Engineer: This site mixes oily and aromatic side chains with charged ones, so a binder has to cover the former without stranding the latter away from water. The target is an HPt domain-containing protein from Nitrososphaerota, and the binder is a nanobody.

Target: MGKGILNFMNSLLAGKFAEAERSLERMEKKSKTPEERRVIHALRGLLNAYQLDDRDSLIYRIFMDADPQENAREVLKALELHLKQLDKGSDGYFEAWSFILKNIKSLPIPHRLRAENQEEAS

Starting nanobody: QVQLAETGGGLVQPGGARTLSCAASESISRLLVIGWYRQAPGKPRELVAEIFDGGFISYGDSLKGRFTISRDNAANTVNLQMNNLAPEDTALYYCNALPILSRDRGNYWGQGTQVTVSS

In silico complex, binder last:
Amino acid sequence: MGKGILNFMNSLLAGKFAEAERSLERMEKKSKTPEERRVIHALRGLLNAYQLDDRDSLIYRIFMDADPQENAREVLKALELHLKQLDKGSDGYFEAWSFILKNIKSLPIPHRLRAENQEEAS
Amino acid sequence: QVQLAETGGGLVQPGGARTLSCAASESISRLLVIGWYRQAPGKPRELVAEIFDGGFISYGDSLKGRFTISRDNAANTVNLQMNNLAPEDTALYYCNALPILSRDRGNYWGQGTQVTVSS
Repeated sequence: MGKGILNFMNSLLAGKFAEAERSLERMEKKSKTPEERRVIHALRGLLNAYQLDDRDSLIYRIFMDADPQENAREVLKALELHLKQLDKGSDGYFEAWSFILKNIKSLPIPHRLRAENQEEAS
Repeated sequence: QVQLAETGGGLVQPGGARTLSCAASESISRLLVIGWYRQAPGKPRELVAEIFDGGFISYGDSLKGRFTISRDNAANTVNLQMNNLAPEDTALYYCNALPILSRDRGNYWGQGTQVTVSS
């Protein structure tokens, strides 16, 4: 599940939506537990938000305005506190986000933001 | 700092319906998760329903099929449609939100709105 998540994210952030969709479908077919299906729901939400260019979504907000690693650490702390305040059990949706955020430095900057930075610099 | 305001509570007859609304001071598109919880006297707080960034919805186990959560981006509200209410649904209903970038504060709670189903 973890390596599949990174493959999906690399394709998505490169703007290769067909490849990202196929990667997600492969993971979905292999999912067996309700928690694994919640992971799939998180990734499908990311795909939808990025395809729609939702600049308020988590994936854009992490890479905008500040250091992505620092933003990722802030969100991880907030997720941990949220889970503690509500329930001490695991949640596949939040675990998917936690995994992505912990690996943020290994992921590319979203392709649309790279294009915008290049235009601004030129 | 997110401020949440719940409306729509009140007295309801058994079998009745009611819609609760949660208005947020920040765009609901900037929230990682927003949802409804409830607490009856002497009982622990429990999840009713929540909407995640990207549109995924999760319901509490005992509430499936009677309650529907939705968001209204134009009104900037998150609504809870409650149907076929029974006395055991009597509780204080709270809105809860986790902003995407909350600076170590975690989530935010509204003050709650009381729903009372007559016995």

Analyst: Every structure and change in binding here comes from computation, not measurement. Numbering runs sequentially along each chain, without an antibody scheme. Each design is compared with its parent, the best design up to that point.

Engineer: Tell me plainly whether D to S at position 53 of the binder helps or harms binding.

Analyst: It harms predicted binding badly. In CDR2, D53 rests against target S57, and its backbone hydrogen-bonds to target Y93. Serine is shorter and uncharged, but the design has no reliable bound structure to show what goes missing. D53 stays.

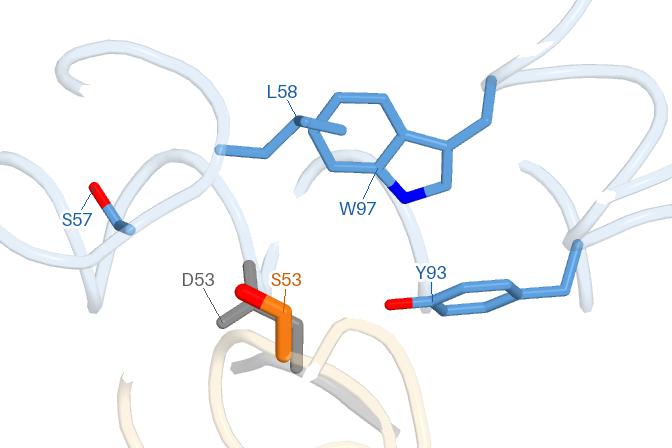
D to S at position 53, with the old side chain gray, the new one orange, and target S57, L58, Y93 and W97 blue. Throughout, dashed lines are the polar contacts of just the one model drawn; some don't hold up in repeat predictions, and the text doesn't count them.

Engineer: Does F to K at position 52 enhance affinity over the parent?

Analyst: No, predicted affinity is diminished. This CDR2 phenylalanine lies against target Y93 and F94. Lysine reaches both and adds a salt bridge to target D91, while CDR1 loses contacts with target D56. The new charge pair apparently cannot make up for the ring, and F52 stays.

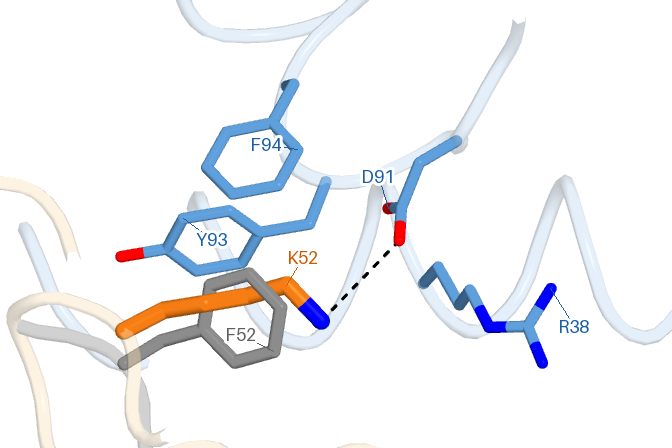
F to K at position 52, with target R38, D91, Y93 and F94.

Engineer: Do S to K at position 29 and N to T at position 107 make a weaker binder?

Analyst: No, a much stronger one in the prediction. In CDR1, K29 replaces serine's hydrogen bond to target D56 with a salt bridge. In CDR3, T107 keeps asparagine's hydrogen bond to target H82, and now lies against target Q85 and bonds to it through its own backbone. Elsewhere, binder L32 and V33 reach target F94, and binder E50 pairs with target R38. Neither mutation can be credited alone, and both enter the new parent.

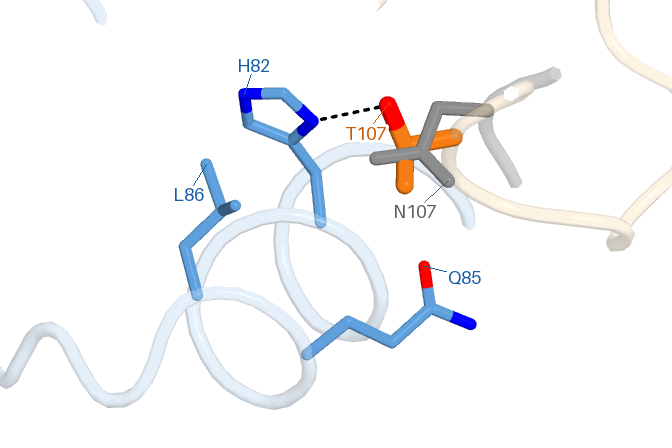
N to T at position 107, with target H82, Q85 and L86.

Engineer: Would D to N at position 53, with G to R at position 54, strengthen the grip?

Analyst: No, the modelled grip weakens sharply. In the parent, D53 and the backbone of G54 both hydrogen-bond to target Y93. The mutant cannot be placed on the target with any certainty. Losing the acid or crowding the glycine position may disturb this turn, and the parent stands.

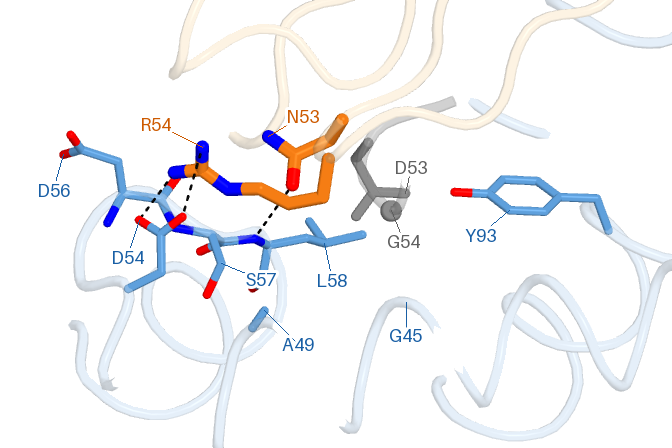
D to N at position 53 and G to R at position 54, with target residues including D54, D56, L58 and Y93.

Engineer: Does L to K at position 32 help or harm?

Analyst: It harms computed binding severely. L32, in CDR1, nestles against target L79 and F94. Lysine yields no trustworthy complex, plausibly because burying a charge among those hydrophobic residues is costly. The mutation is dropped.

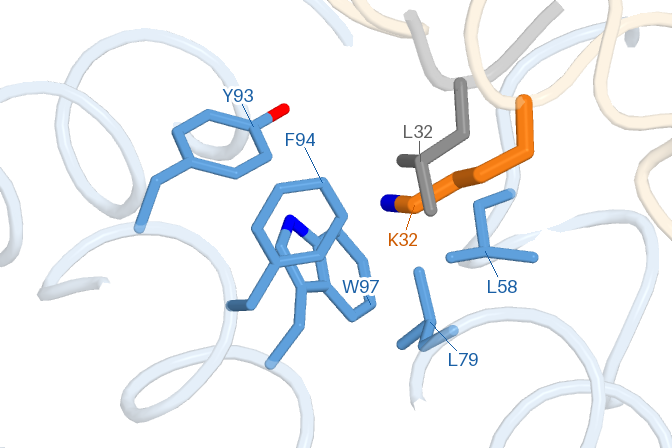
L to K at position 32, with target L58, L79, Y93, F94 and W97.

Engineer: Does the design with R to Q at position 105 show enhanced affinity?

Analyst: No, predicted affinity is comparable. This CDR3 arginine only grazes target L81 and Q85, and glutamine just brushes target A78 and L81. There seems little to gain or lose, and R105 remains.

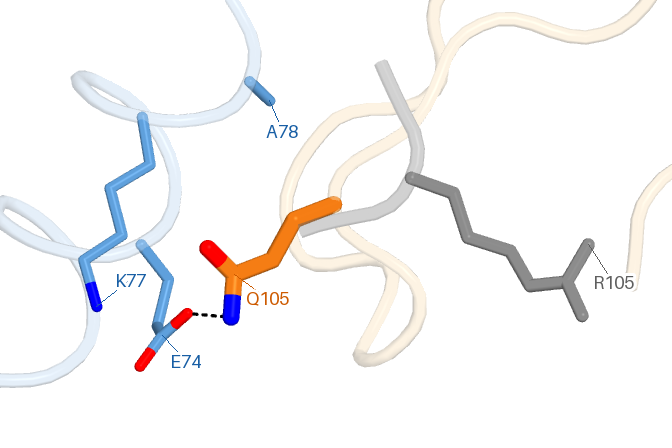
R to Q at position 105, with target E74, K77 and A78.

Engineer: Does L to Q at position 32 make the binder weaker?

Analyst: Yes, it is predicted to be weaker. Glutamine touches target L58 in place of L79 and F94, and CDR2's hydrogen bonds to target Y93 rearrange. Even a neutral polar group seems to suit this oily patch poorly, so the parent keeps leucine.

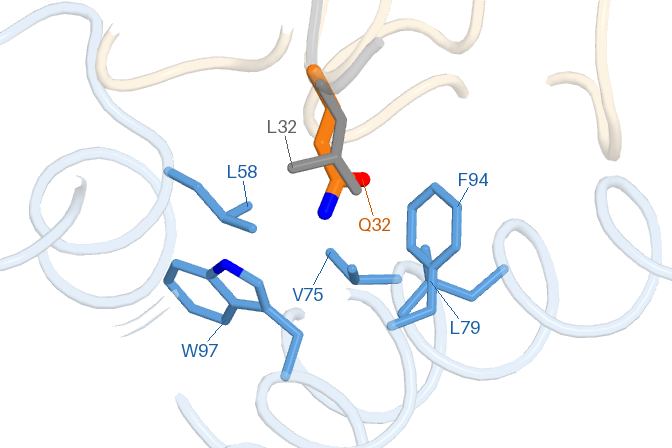
L to Q at position 32, with target L58, V75, L79, F94 and W97.

Engineer: Would F to L at position 52 tighten the hold on the target?

Analyst: No, the expected hold is far weaker. Leucine still meets target Y93 and F94, but binder L32 loses target F94, and the salt bridge from binder E50 to target R38 goes. The flat ring may help seat its neighbours, and it is retained.

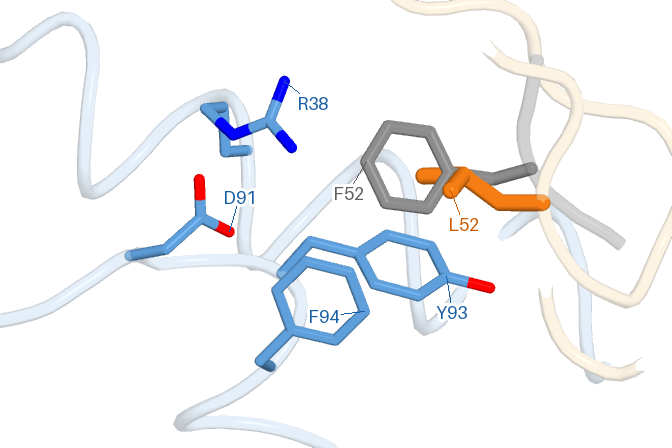
F to L at position 52, with target R38, D91, Y93 and F94.

Engineer: Tell me whether F to V at position 52 helps or harms.

Analyst: It harms predicted binding greatly. Valine keeps target Y93 and F94 and even reaches W97, yet binder L32 and E50 lose the same partners as with leucine. Hydrophobicity alone appears insufficient here, and the parent is unchanged.

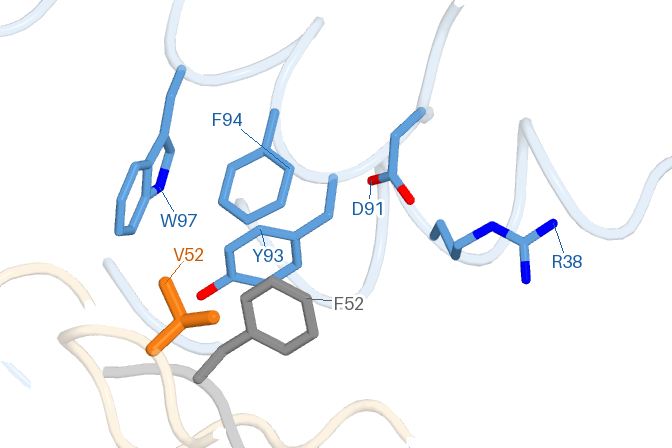
F to V at position 52, with target R38, D91, Y93, F94 and W97.

Engineer: Is affinity enhanced by I to R at position 100 together with R to V at position 105?

Analyst: No, computed affinity is much diminished. In CDR3, I100 sits against target L58 and R61. Arginine keeps L58, trades R61 for S57 and hydrogen-bonds to the backbone of target D56. V105 settles on target K77 and L81, firming up a glancing contact, but binder L32 and E50 again lose target F94 and R38. A charge at position 100 may be the trouble, though the mutations are not separated. Neither is kept.

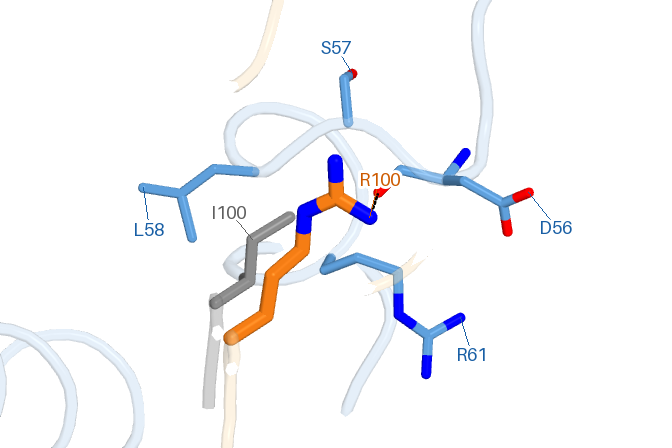
I to R at position 100, with target D56, S57, L58 and R61.

Engineer: Does L to F at position 32 make this a weaker binder?

Analyst: No, a stronger one, as modelled. Phenylalanine keeps leucine's contacts with target L79 and F94 and extends to L58, Y93 and W97, although binder V33 lets go of F94. The larger ring probably fills this hydrophobic hollow better, which fits the losses with lysine and glutamine. This design becomes the parent.

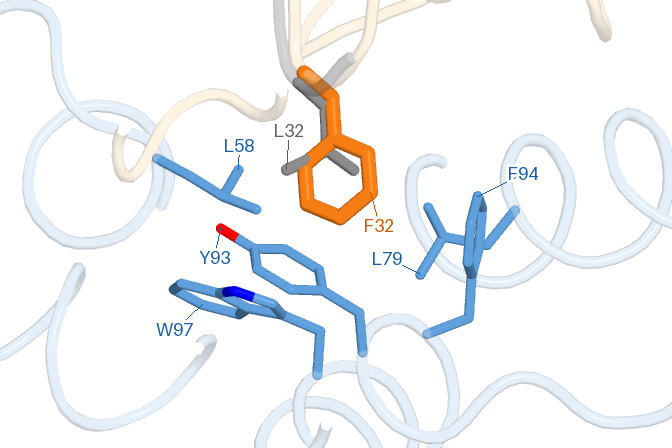
L to F at position 32, with target L58, L79, Y93, F94 and W97.

Engineer: Would P to Y at position 99 strengthen the grip?

Analyst: Yes, it strengthens predicted binding. Neither residue makes lasting contact with the target, so direct contacts do not explain it. Replacing proline may let CDR3 settle differently: binder L98 gains target F94, while binder I100 loses target R61. Binder D53 also reaches target L58, and framework R45 forms a salt bridge with target D87. Y99 is carried forward.

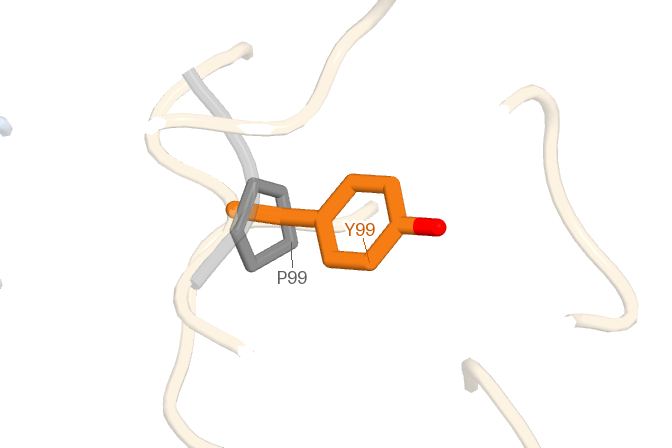
P to Y at position 99, with no target residue near enough to be drawn.

Engineer: Plainly, does N to V at position 96 help or harm?

Analyst: Neither, really, in the prediction. At the base of CDR3, N96 skims target H82 and L86. Valine sits more snugly on L86, and binder Y37 gains a hydrogen bond to target K88, but binder T107 loses its packing against H82. These shifts may cancel, and N96 stays.

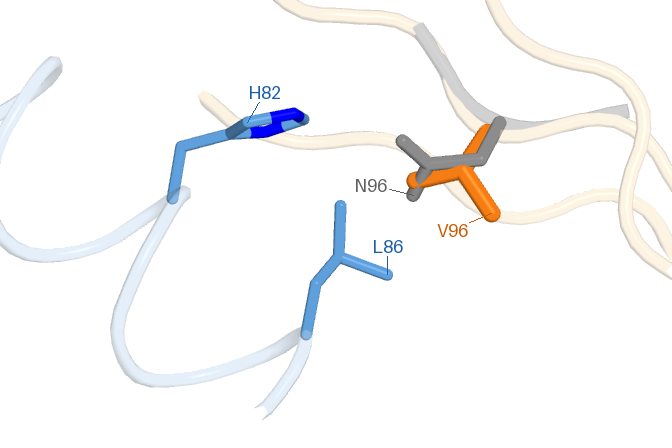
N to V at position 96, with target H82 and L86.

Engineer: Does the design with F to M at position 52 and N to Q at position 96 show enhanced affinity?

Analyst: No, expected affinity falls steeply. Methionine still touches target Y93 and F94, and Q96 is as marginal at target H82 and L86 as asparagine. Binder R45, however, loses its hold on target L86 and D87. The other designs at position 52 point to the missing ring, but glutamine's share is unknown. Both mutations are dropped.

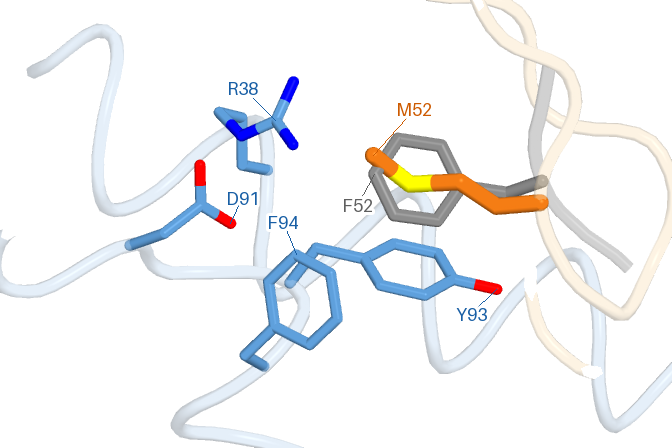
F to M at position 52, with target R38, D91, Y93 and F94.

Engineer: Does R to K at position 105 make the binder weaker?

Analyst: No, predicted binding is essentially unchanged. In this parent, R105 hydrogen-bonds to target N71 and lies along E74 and A78. Lysine keeps only E74. The backbones of binder I100 and L101 gain hydrogen bonds to target R61, perhaps offsetting that and other losses. The parent stands.

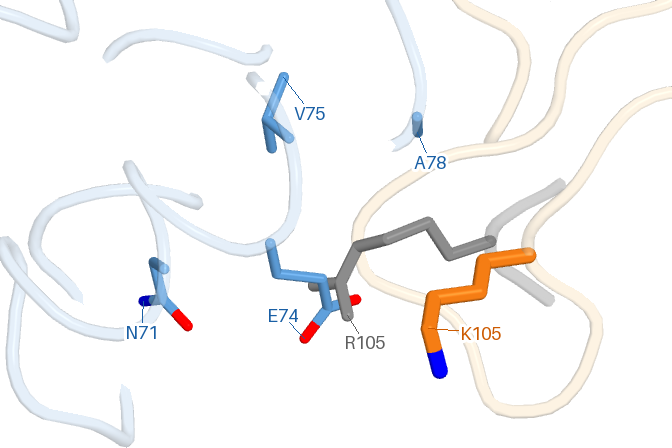
R to K at position 105, with target N71, E74, V75 and A78.

Engineer: Which design comes out best overall?

Analyst: The one combining S to K at position 29, L to F at position 32, P to Y at position 99 and N to T at position 107. It is predicted to bind far better than the start, and its interface is modelled with confidence.

Its sequence: QVQLAETGGGLVQPGGARTLSCAASESIKRLFVIGWYRQAPGKPRELVAEIFDGGFISYGDSLKGRFTISRDNAANTVNLQMNNLAPEDTALYYCNALYILSRDRGTYWGQGTQVTVSS

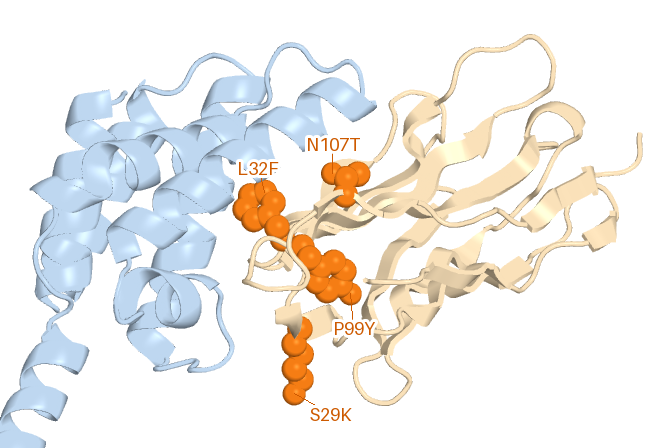
The whole final complex, with the target pale blue, the binder pale orange and the side chains that differ from the start as orange spheres.

Engineer: So what does this target want from a binder?

Analyst: The predictions favor aromatic rings at the centre: binder F32 among target L58, L79, Y93, F94 and W97, and binder F52 against Y93 and F94. Binder F56, L98, I100 and L101 extend that nonpolar surface, while framework Y37 and W109 cover target L86.

Around it they favor matched polar groups: binder D53 and G54 bonding to target Y93, binder E50 and S58 to target R38, binder R45 to target D87, and binder T107 to target H82. K29 and T107 are supported only as a pair, and K29's salt bridge is absent from the final interface. Tyrosine is preferred to proline at position 99, probably indirectly, while valine at 96 and glutamine or lysine at 105 make little difference.

They argue against polar or charged side chains at position 32 and against giving up the ring at 52, even for another hydrophobic residue. They also disfavor disturbing the turn at 53 and 54 and, less certainly, placing arginine at 100.